# Nanobody substitutions against an archaeal HEPN domain-containing protein

The target was a HEPN domain-containing protein from Archaea.

Target sequence: MIVEKAREWLKKAETDLKVANILIREGIYDYSLFHSQQAVEKYLKAFLTYHNKPFGKTHNIPLLLSLCAEIDQSFEDLLKLDFSILFPLGVTIRYPIGREVTEDEAKEAIEIAEKVREFILRKTG

Starting nanobody, numbered sequentially: QVQLVESGGALVQPGGSLRLSCAASGFTSPIWYARWYRQAPGKEREWVAGMFLETGIISYEDSVKGRFTISRDDARNTVYLQMNSLKPEDTAVYYCNVYASRQYWGQGTQVTVSS

Co-folded model of the target and the binder:
Amino acid sequence: MIVEKAREWLKKAETDLKVANILIREGIYDYSLFHSQQAVEKYLKAFLTYHNKPFGKTHNIPLLLSLCAEIDQSFEDLLKLDFSILFPLGVTIRYPIGREVTEDEAKEAIEIAEKVREFILRKTG
Amino acid sequence: QVQLVESGGALVQPGGSLRLSCAASGFTSPIWYARWYRQAPGKEREWVAGMFLETGIISYEDSVKGRFTISRDDARNTVYLQMNSLKPEDTAVYYCNVYASRQYWGQGTQVTVSS
């Protein structure tokens, strides 16, 4: 069912966010940031799935945001956030970056992912 | 050097039209989302319109739907806001905002709608 499939995306996103928090405590900041990116991607896919909107096999967060905003223009409130911490090389990164990521950067990425989580849960609940 | 330069703001009568331009230069990362905001005296800056450049998906704040049109010219790397049926409440400084690697803001252009 569409609602059940959307819940599967939410569960995966929650797991990525949990992993991101564990990795901060372990001092593994680049992987923490990567999992924050993954959480955001999956929260957006959950919203699209909840609304029966196809998105294909993609990891392009700007594309996913555009599809979400087409459905619900209140995503402009979410788009006020500065997503730059999730794109440290200026693009969506499929894999962890190879440079040193600071603890502060990883924490900021988790904060953004938490705000996305709150927004998406309100819209799928 | 990244620059956003707005132009086209003017004094117009109610019912009139204006076209704002936002010229982008110096970007090394692709712009994926372009927006217009406005700020009236004594008020918070508010979102007016947005366009996702890859998908062409456009959205508008409710009070400007049907009157304002966001568009672009890729050859000139410019985003436009066509404003028709202008009302005194549209009086504001209009700002261009784009998302690339981060958000960038222009300096604004004044639009005044008055008799």

All structures and binding effects were computed rather than measured.

## Round 1

The predicted effect of changing binder serine 101 to glycine was strongly negative. This CDR3 serine had only grazed target Ser84, yet the variant could not be placed reliably. So small a contact did not explain the loss; glycine may have loosened the loop.

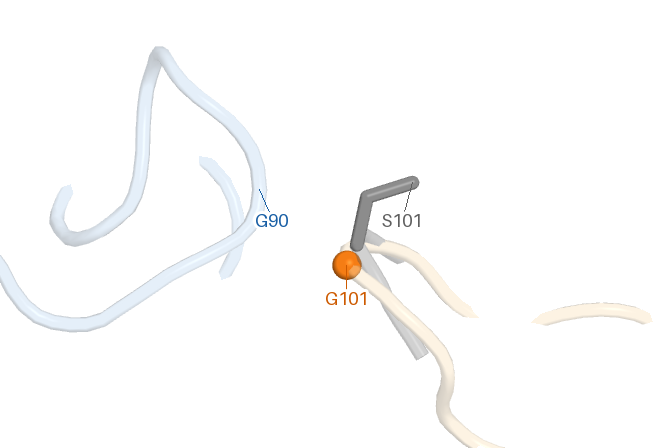
Serine 101 to glycine, overlaid on the earlier pose near target Gly90, with the old side chain gray, the new orange and target residues blue. Here and below, any dashes link polar atoms that lie close in one sampled model; a bond that most other predictions lack is treated as absent in the text.

## Round 2

The variant combining threonine 55 to tyrosine with arginine 102 to leucine was predicted to be a severely compromised binder. In CDR2, Thr55 had packed against and hydrogen-bonded to target Ser66, while Arg102 in CDR3 had brushed target Asp82 and Ser84. No dependable pose emerged. Tyrosine may have been too bulky, but neither substitution was tested alone.

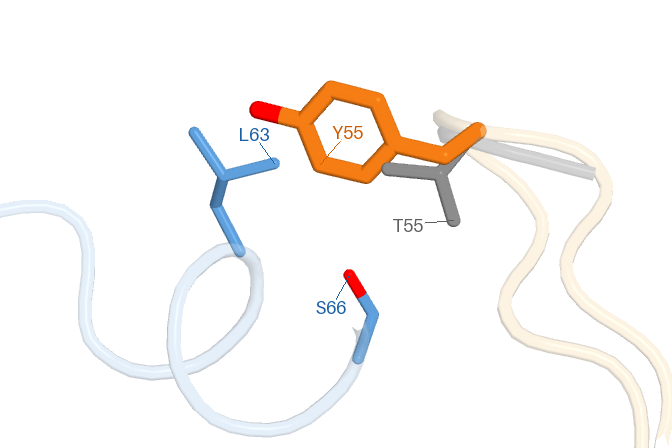
Threonine 55 to tyrosine, overlaid on the earlier pose beside target Leu63 and Ser66.

## Round 3

For tyrosine 33 to phenylalanine with tyrosine 99 to lysine, the computed verdict was much weaker binding. Tyr33 in CDR1 had hydrogen-bonded to target Glu76 and rested on Leu79. Tyr99 in CDR3 had bonded to the target backbone at Leu81 and Phe83 and packed against Phe83. The variant's placement was uncertain. Phenylalanine lacks the hydroxyl to engage Glu76, though either substitution could have been responsible.

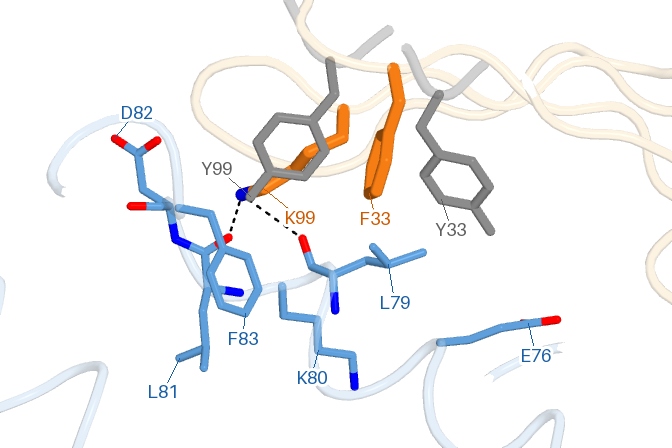
Tyrosine 33 to phenylalanine and tyrosine 99 to lysine, with target Glu76, Leu79, Leu81 and Phe83.

## Round 4

Changing arginine 35 to tryptophan and serine 59 to isoleucine had a strongly negative predicted effect. Arg35 in CDR1 had formed a salt bridge with target Glu76 and a hydrogen bond to the Leu79 backbone, whereas Ser59 in CDR2 had just reached target Gln73. Losing the charge pair plausibly contributed, but the pose was too uncertain to tell.

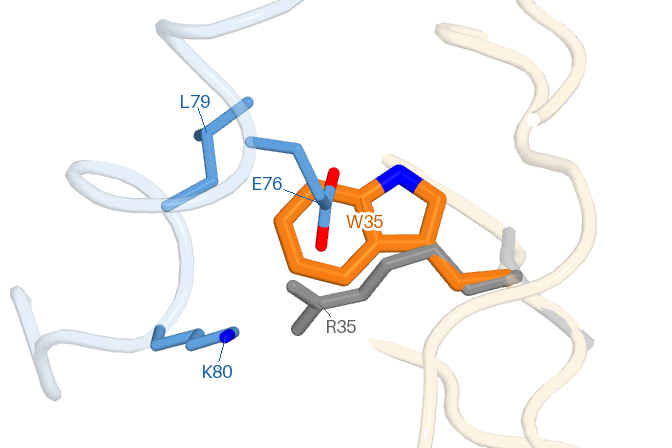
Arginine 35 to tryptophan, overlaid on the earlier pose near target Glu76, Leu79 and Lys80.

## Round 5

The variant with serine 29 to glycine and tyrosine 99 to phenylalanine behaved in the model as a far poorer binder. Ser29 in CDR1 had only skimmed target Gly90. Phenylalanine kept the ring at position 99 but removed the hydroxyl available to the target backbone. No convincing complex formed, and the two effects could not be separated.

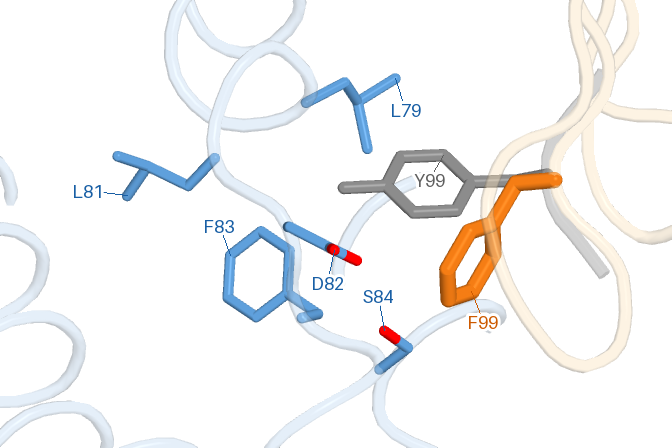
Tyrosine 99 to phenylalanine, with target Leu81, Phe83 and Ser84.

## Round 6

For serine 59 to asparagine, the prediction was improved binding. Where serine had merely brushed target Gln73, asparagine packed against it and hydrogen-bonded to the backbone of target Ala69. The longer, neutral amide apparently reached a helix backbone that serine could not. This variant became the incumbent, and Asn59 was carried forward.

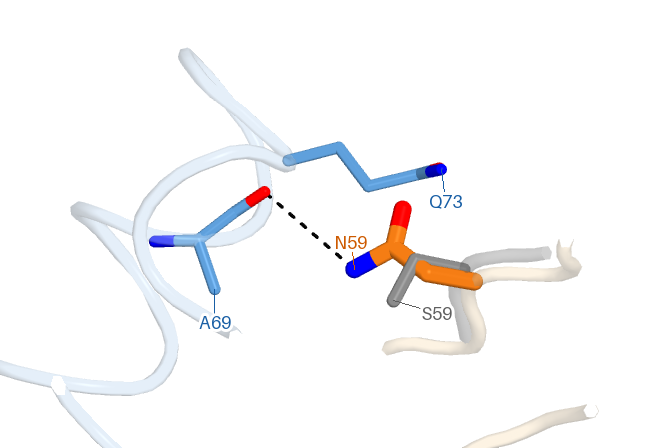
Serine 59 to asparagine, with target Ala69 and Gln73.

## Round 7

The predicted effect of tyrosine 33 to valine with threonine 55 to glycine was sharply negative. Neither new side chain could supply the old hydrogen bonds, from Tyr33 to target Glu76 and from Thr55 to target Ser66, and both offered less packing surface. Either loss might have explained the unresolved pose.

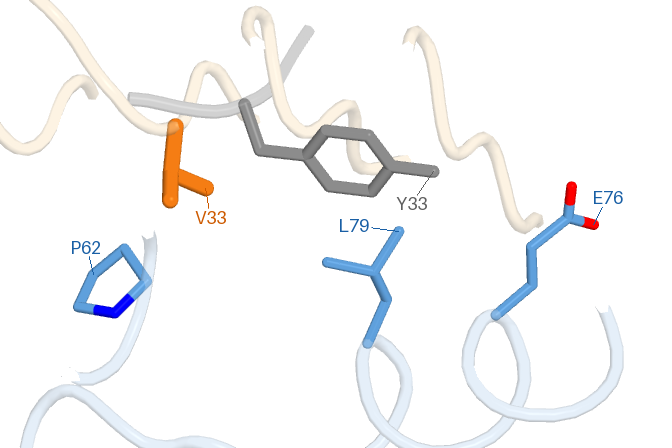
Tyrosine 33 to valine, with target Pro62, Glu76 and Leu79.

## Round 8

The variant with serine 29 to alanine and asparagine 59 to serine was modelled as a weaker binder than the incumbent. Position 29 made no lasting contact before or after. Ser59 still packed on target Gln73 but lost the bond to the Ala69 backbone. Given round 6, this reversal was the likelier cause.

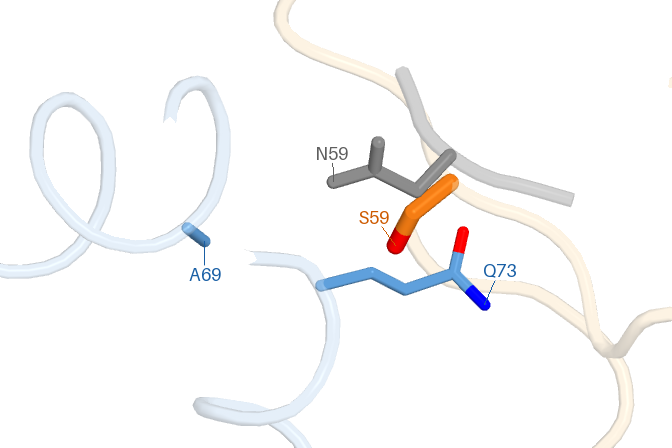
Asparagine 59 to serine, with target Ala69 and Gln73.

## Round 9

For arginine 102 to tyrosine, predicted binding was essentially unchanged. Tyrosine packed against target Ser84, replacing arginine's glancing contacts with Asp82 and Ser84, and binder Trp47 gained a hydrogen bond to target Glu76. The added contacts brought no clear advantage, so the incumbent kept Arg102.

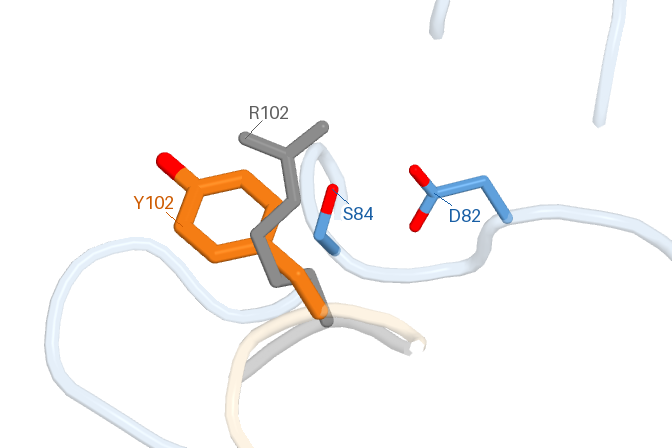
Arginine 102 to tyrosine, with target Asp82 and Ser84.

## Round 10

Changing phenylalanine 52 to leucine and alanine 100 to serine had a strongly negative computed effect. Phe52 in CDR2 had covered target Leu65, Ser66, Ala69 and Leu79, while Ala100 in CDR3 had no persistent contact. The variant found no trustworthy pose. Leucine may have underfilled this largely hydrophobic patch, although an effect of serine on CDR3 remained possible.

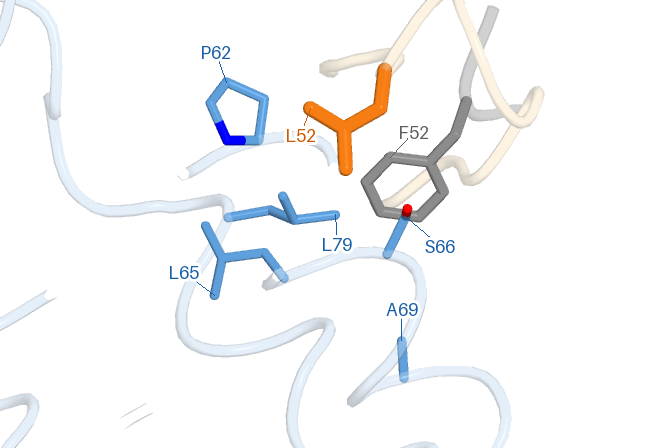
Phenylalanine 52 to leucine, with target Leu65, Ser66, Ala69 and Leu79.

## Round 11

The asparagine 59 to aspartate variant was predicted to be a badly compromised binder. Its position on the target was unresolved. Aspartate matches asparagine in size but normally cannot donate a hydrogen bond to a backbone carbonyl such as that of target Ala69. Since serine had cost less, the negative charge probably mattered too, perhaps by repelling nearby target Glu70.

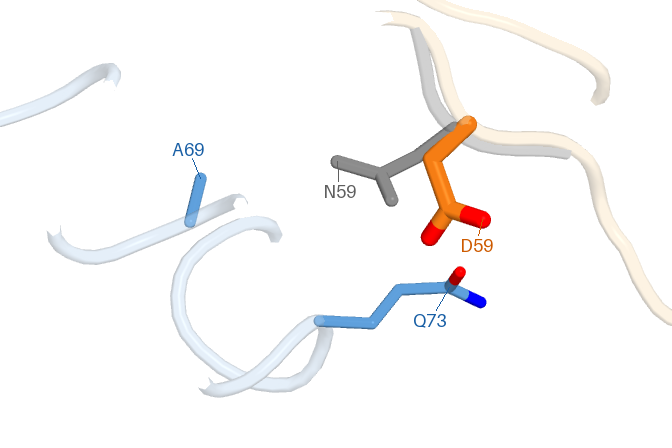
Asparagine 59 to aspartate, overlaid on the earlier pose beside target Ala69 and Gln73.

## Round 12

For tryptophan 32 to isoleucine, the model indicated much weaker binding. This CDR1 tryptophan had lain across target Pro62, Leu65, Leu79 and Phe87, and without it no reliable pose was found. Isoleucine is also hydrophobic, which suggested that the patch needed the breadth of the indole ring.

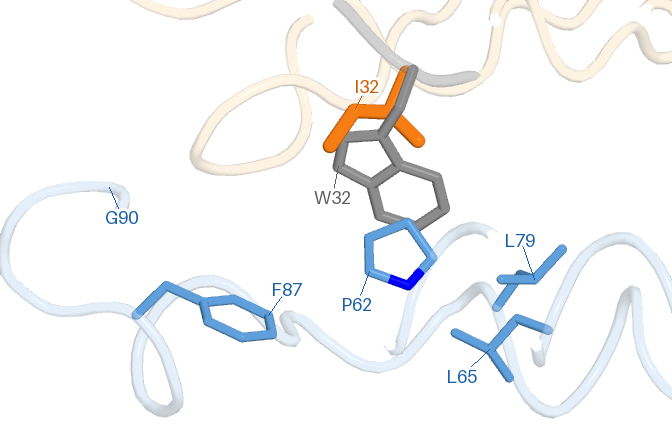
Tryptophan 32 to isoleucine, with target Pro62, Leu65, Leu79 and Phe87.

## Round 13

The predicted effect of isoleucine 57 to tyrosine was negative. Ile57 in CDR2 had packed against target Ser66, Leu67 and Glu70; tyrosine met Ala69 and Glu70 instead. Binder Thr55 also lost its packing on Ser66, and Asn59 its bond to Ala69. The ring seemed to fit poorly and unsettle its neighbours.

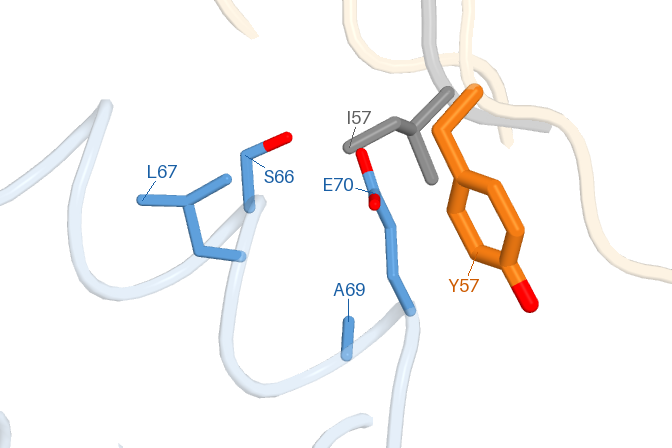
Isoleucine 57 to tyrosine, with target Ser66, Leu67, Ala69 and Glu70.

## Round 14

The variant with serine 101 to lysine and glutamine 103 to glycine behaved computationally as a far weaker binder. Ser101 had lightly touched target Ser84, Phe87 and Pro88. Gln103, also in CDR3, had hydrogen-bonded to the target backbone at Leu79, Lys80 and Leu81. The pose became uncertain, perhaps through loss of that amide, crowding by lysine, or both.

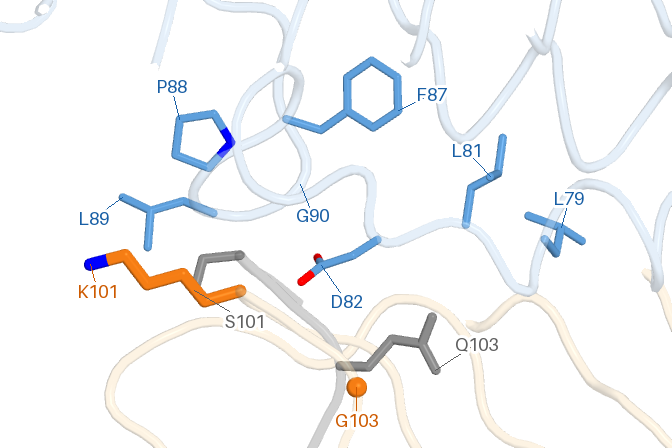
Serine 101 to lysine and glutamine 103 to glycine, with target Leu79, Leu81, Phe87 and Pro88.

## Round 15

For proline 30 to aspartate with isoleucine 57 to serine, predicted binding was greatly weakened. Position 30 in CDR1 made no stable contact either way. Ser57 retained only target Glu70, and binder Phe52, Thr55 and Asn59 lost contacts with target Leu65, Ser66 and Ala69, respectively. With round 13, this suggested that position 57 needed a medium-sized hydrophobic side chain, though aspartate may have contributed.

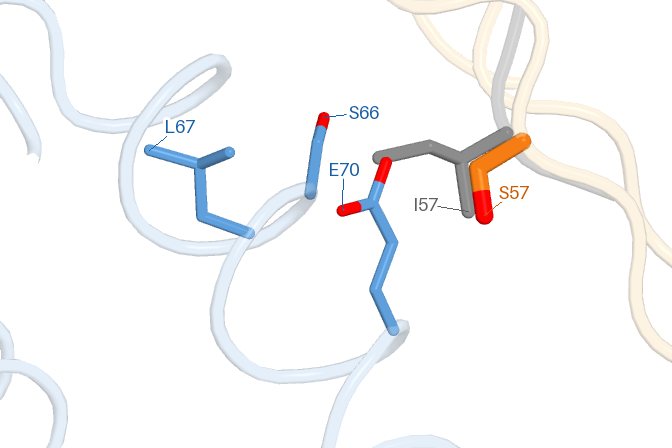
Isoleucine 57 to serine, with target Ser66, Leu67 and Glu70.

## Round 16

Changing tyrosine 33 to arginine and asparagine 59 to isoleucine had a strongly negative predicted effect. Arginine could in principle pair with target Glu76, but lacked the ring that had rested on Leu79. Isoleucine had no amide to offer the target's Ala69 backbone. No credible pose emerged, and neither substitution could be singled out.

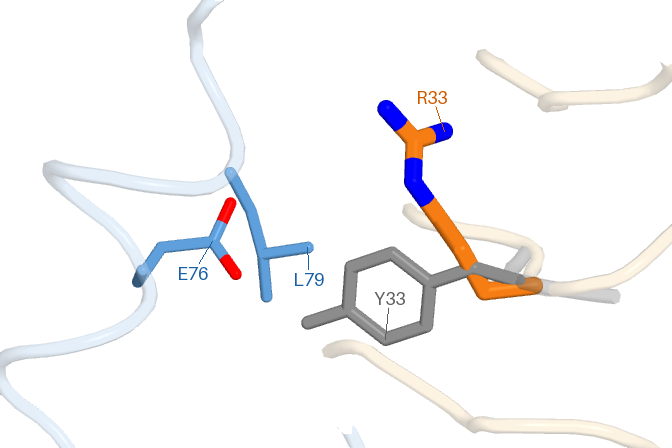
Tyrosine 33 to arginine, overlaid on the earlier pose near target Glu76 and Leu79.

## Round 17

The variant with proline 30 to leucine and tyrosine 99 to glutamine was predicted to be an improved binder. Leu30 just reached target Val91, where proline had made no lasting contact. Gln99 bonded to the backbone of target Leu79, giving up tyrosine's contacts with Leu81 and Phe83, and binder Tyr37 lost its bond to target Glu76. These contacts did not readily explain the gain, and neither substitution could claim it alone. Both entered the new incumbent.

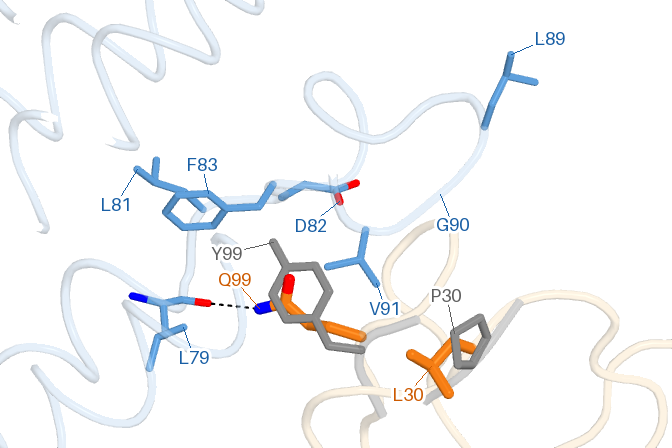
Proline 30 to leucine and tyrosine 99 to glutamine, with target Leu79, Leu81, Phe83 and Val91.

## The final design

The best design carried Leu30, Asn59 and Gln99. It had a confidently modelled interface and was predicted to bind far better than the starting nanobody.

Final sequence: QVQLVESGGALVQPGGSLRLSCAASGFTSLIWYARWYRQAPGKEREWVAGMFLETGIINYEDSVKGRFTISRDDARNTVYLQMNSLKPEDTAVYYCNVQASRQYWGQGTQVTVSS

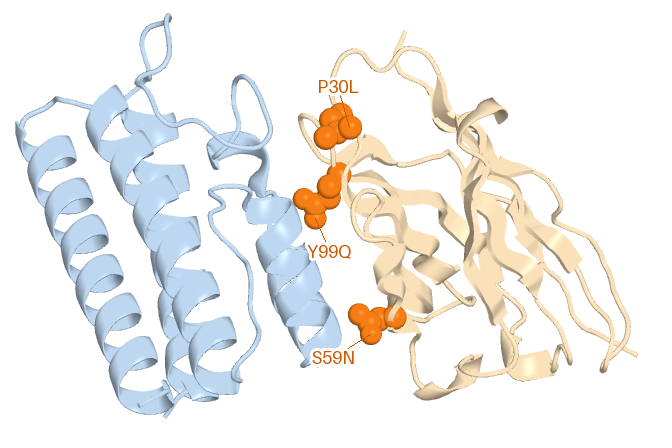
The final complex, with the target pale blue, the binder pale orange and side chains that differed from the start as orange spheres.

## What the predictions favored

The predictions favored broad aromatic side chains, binder Trp32 and Phe52, over the hydrophobic surface around target Leu65 and Leu79, with a compact Ile57 against target Leu67. Target Glu76 was held by a positive charge and hydrogen-bond donors from binder Arg35, Tyr33 and Trp47, while the small, polar Thr55 met target Ser66. The case for positions 33, 35, 52 and 55 rested on contacts and paired substitutions only.

Neutral amides suited the target's exposed backbone: binder Asn59 at Ala69, Gln99 at Leu79, and Gln103 at Lys80 and Leu81. Of these, only Asn59 had its predicted benefit isolated.

The clearest things to avoid were a negative charge at binder position 59, a smaller aliphatic side chain at 32, a bulky ring at 57, and glycine at 101, even though the serine there had made little contact at the start.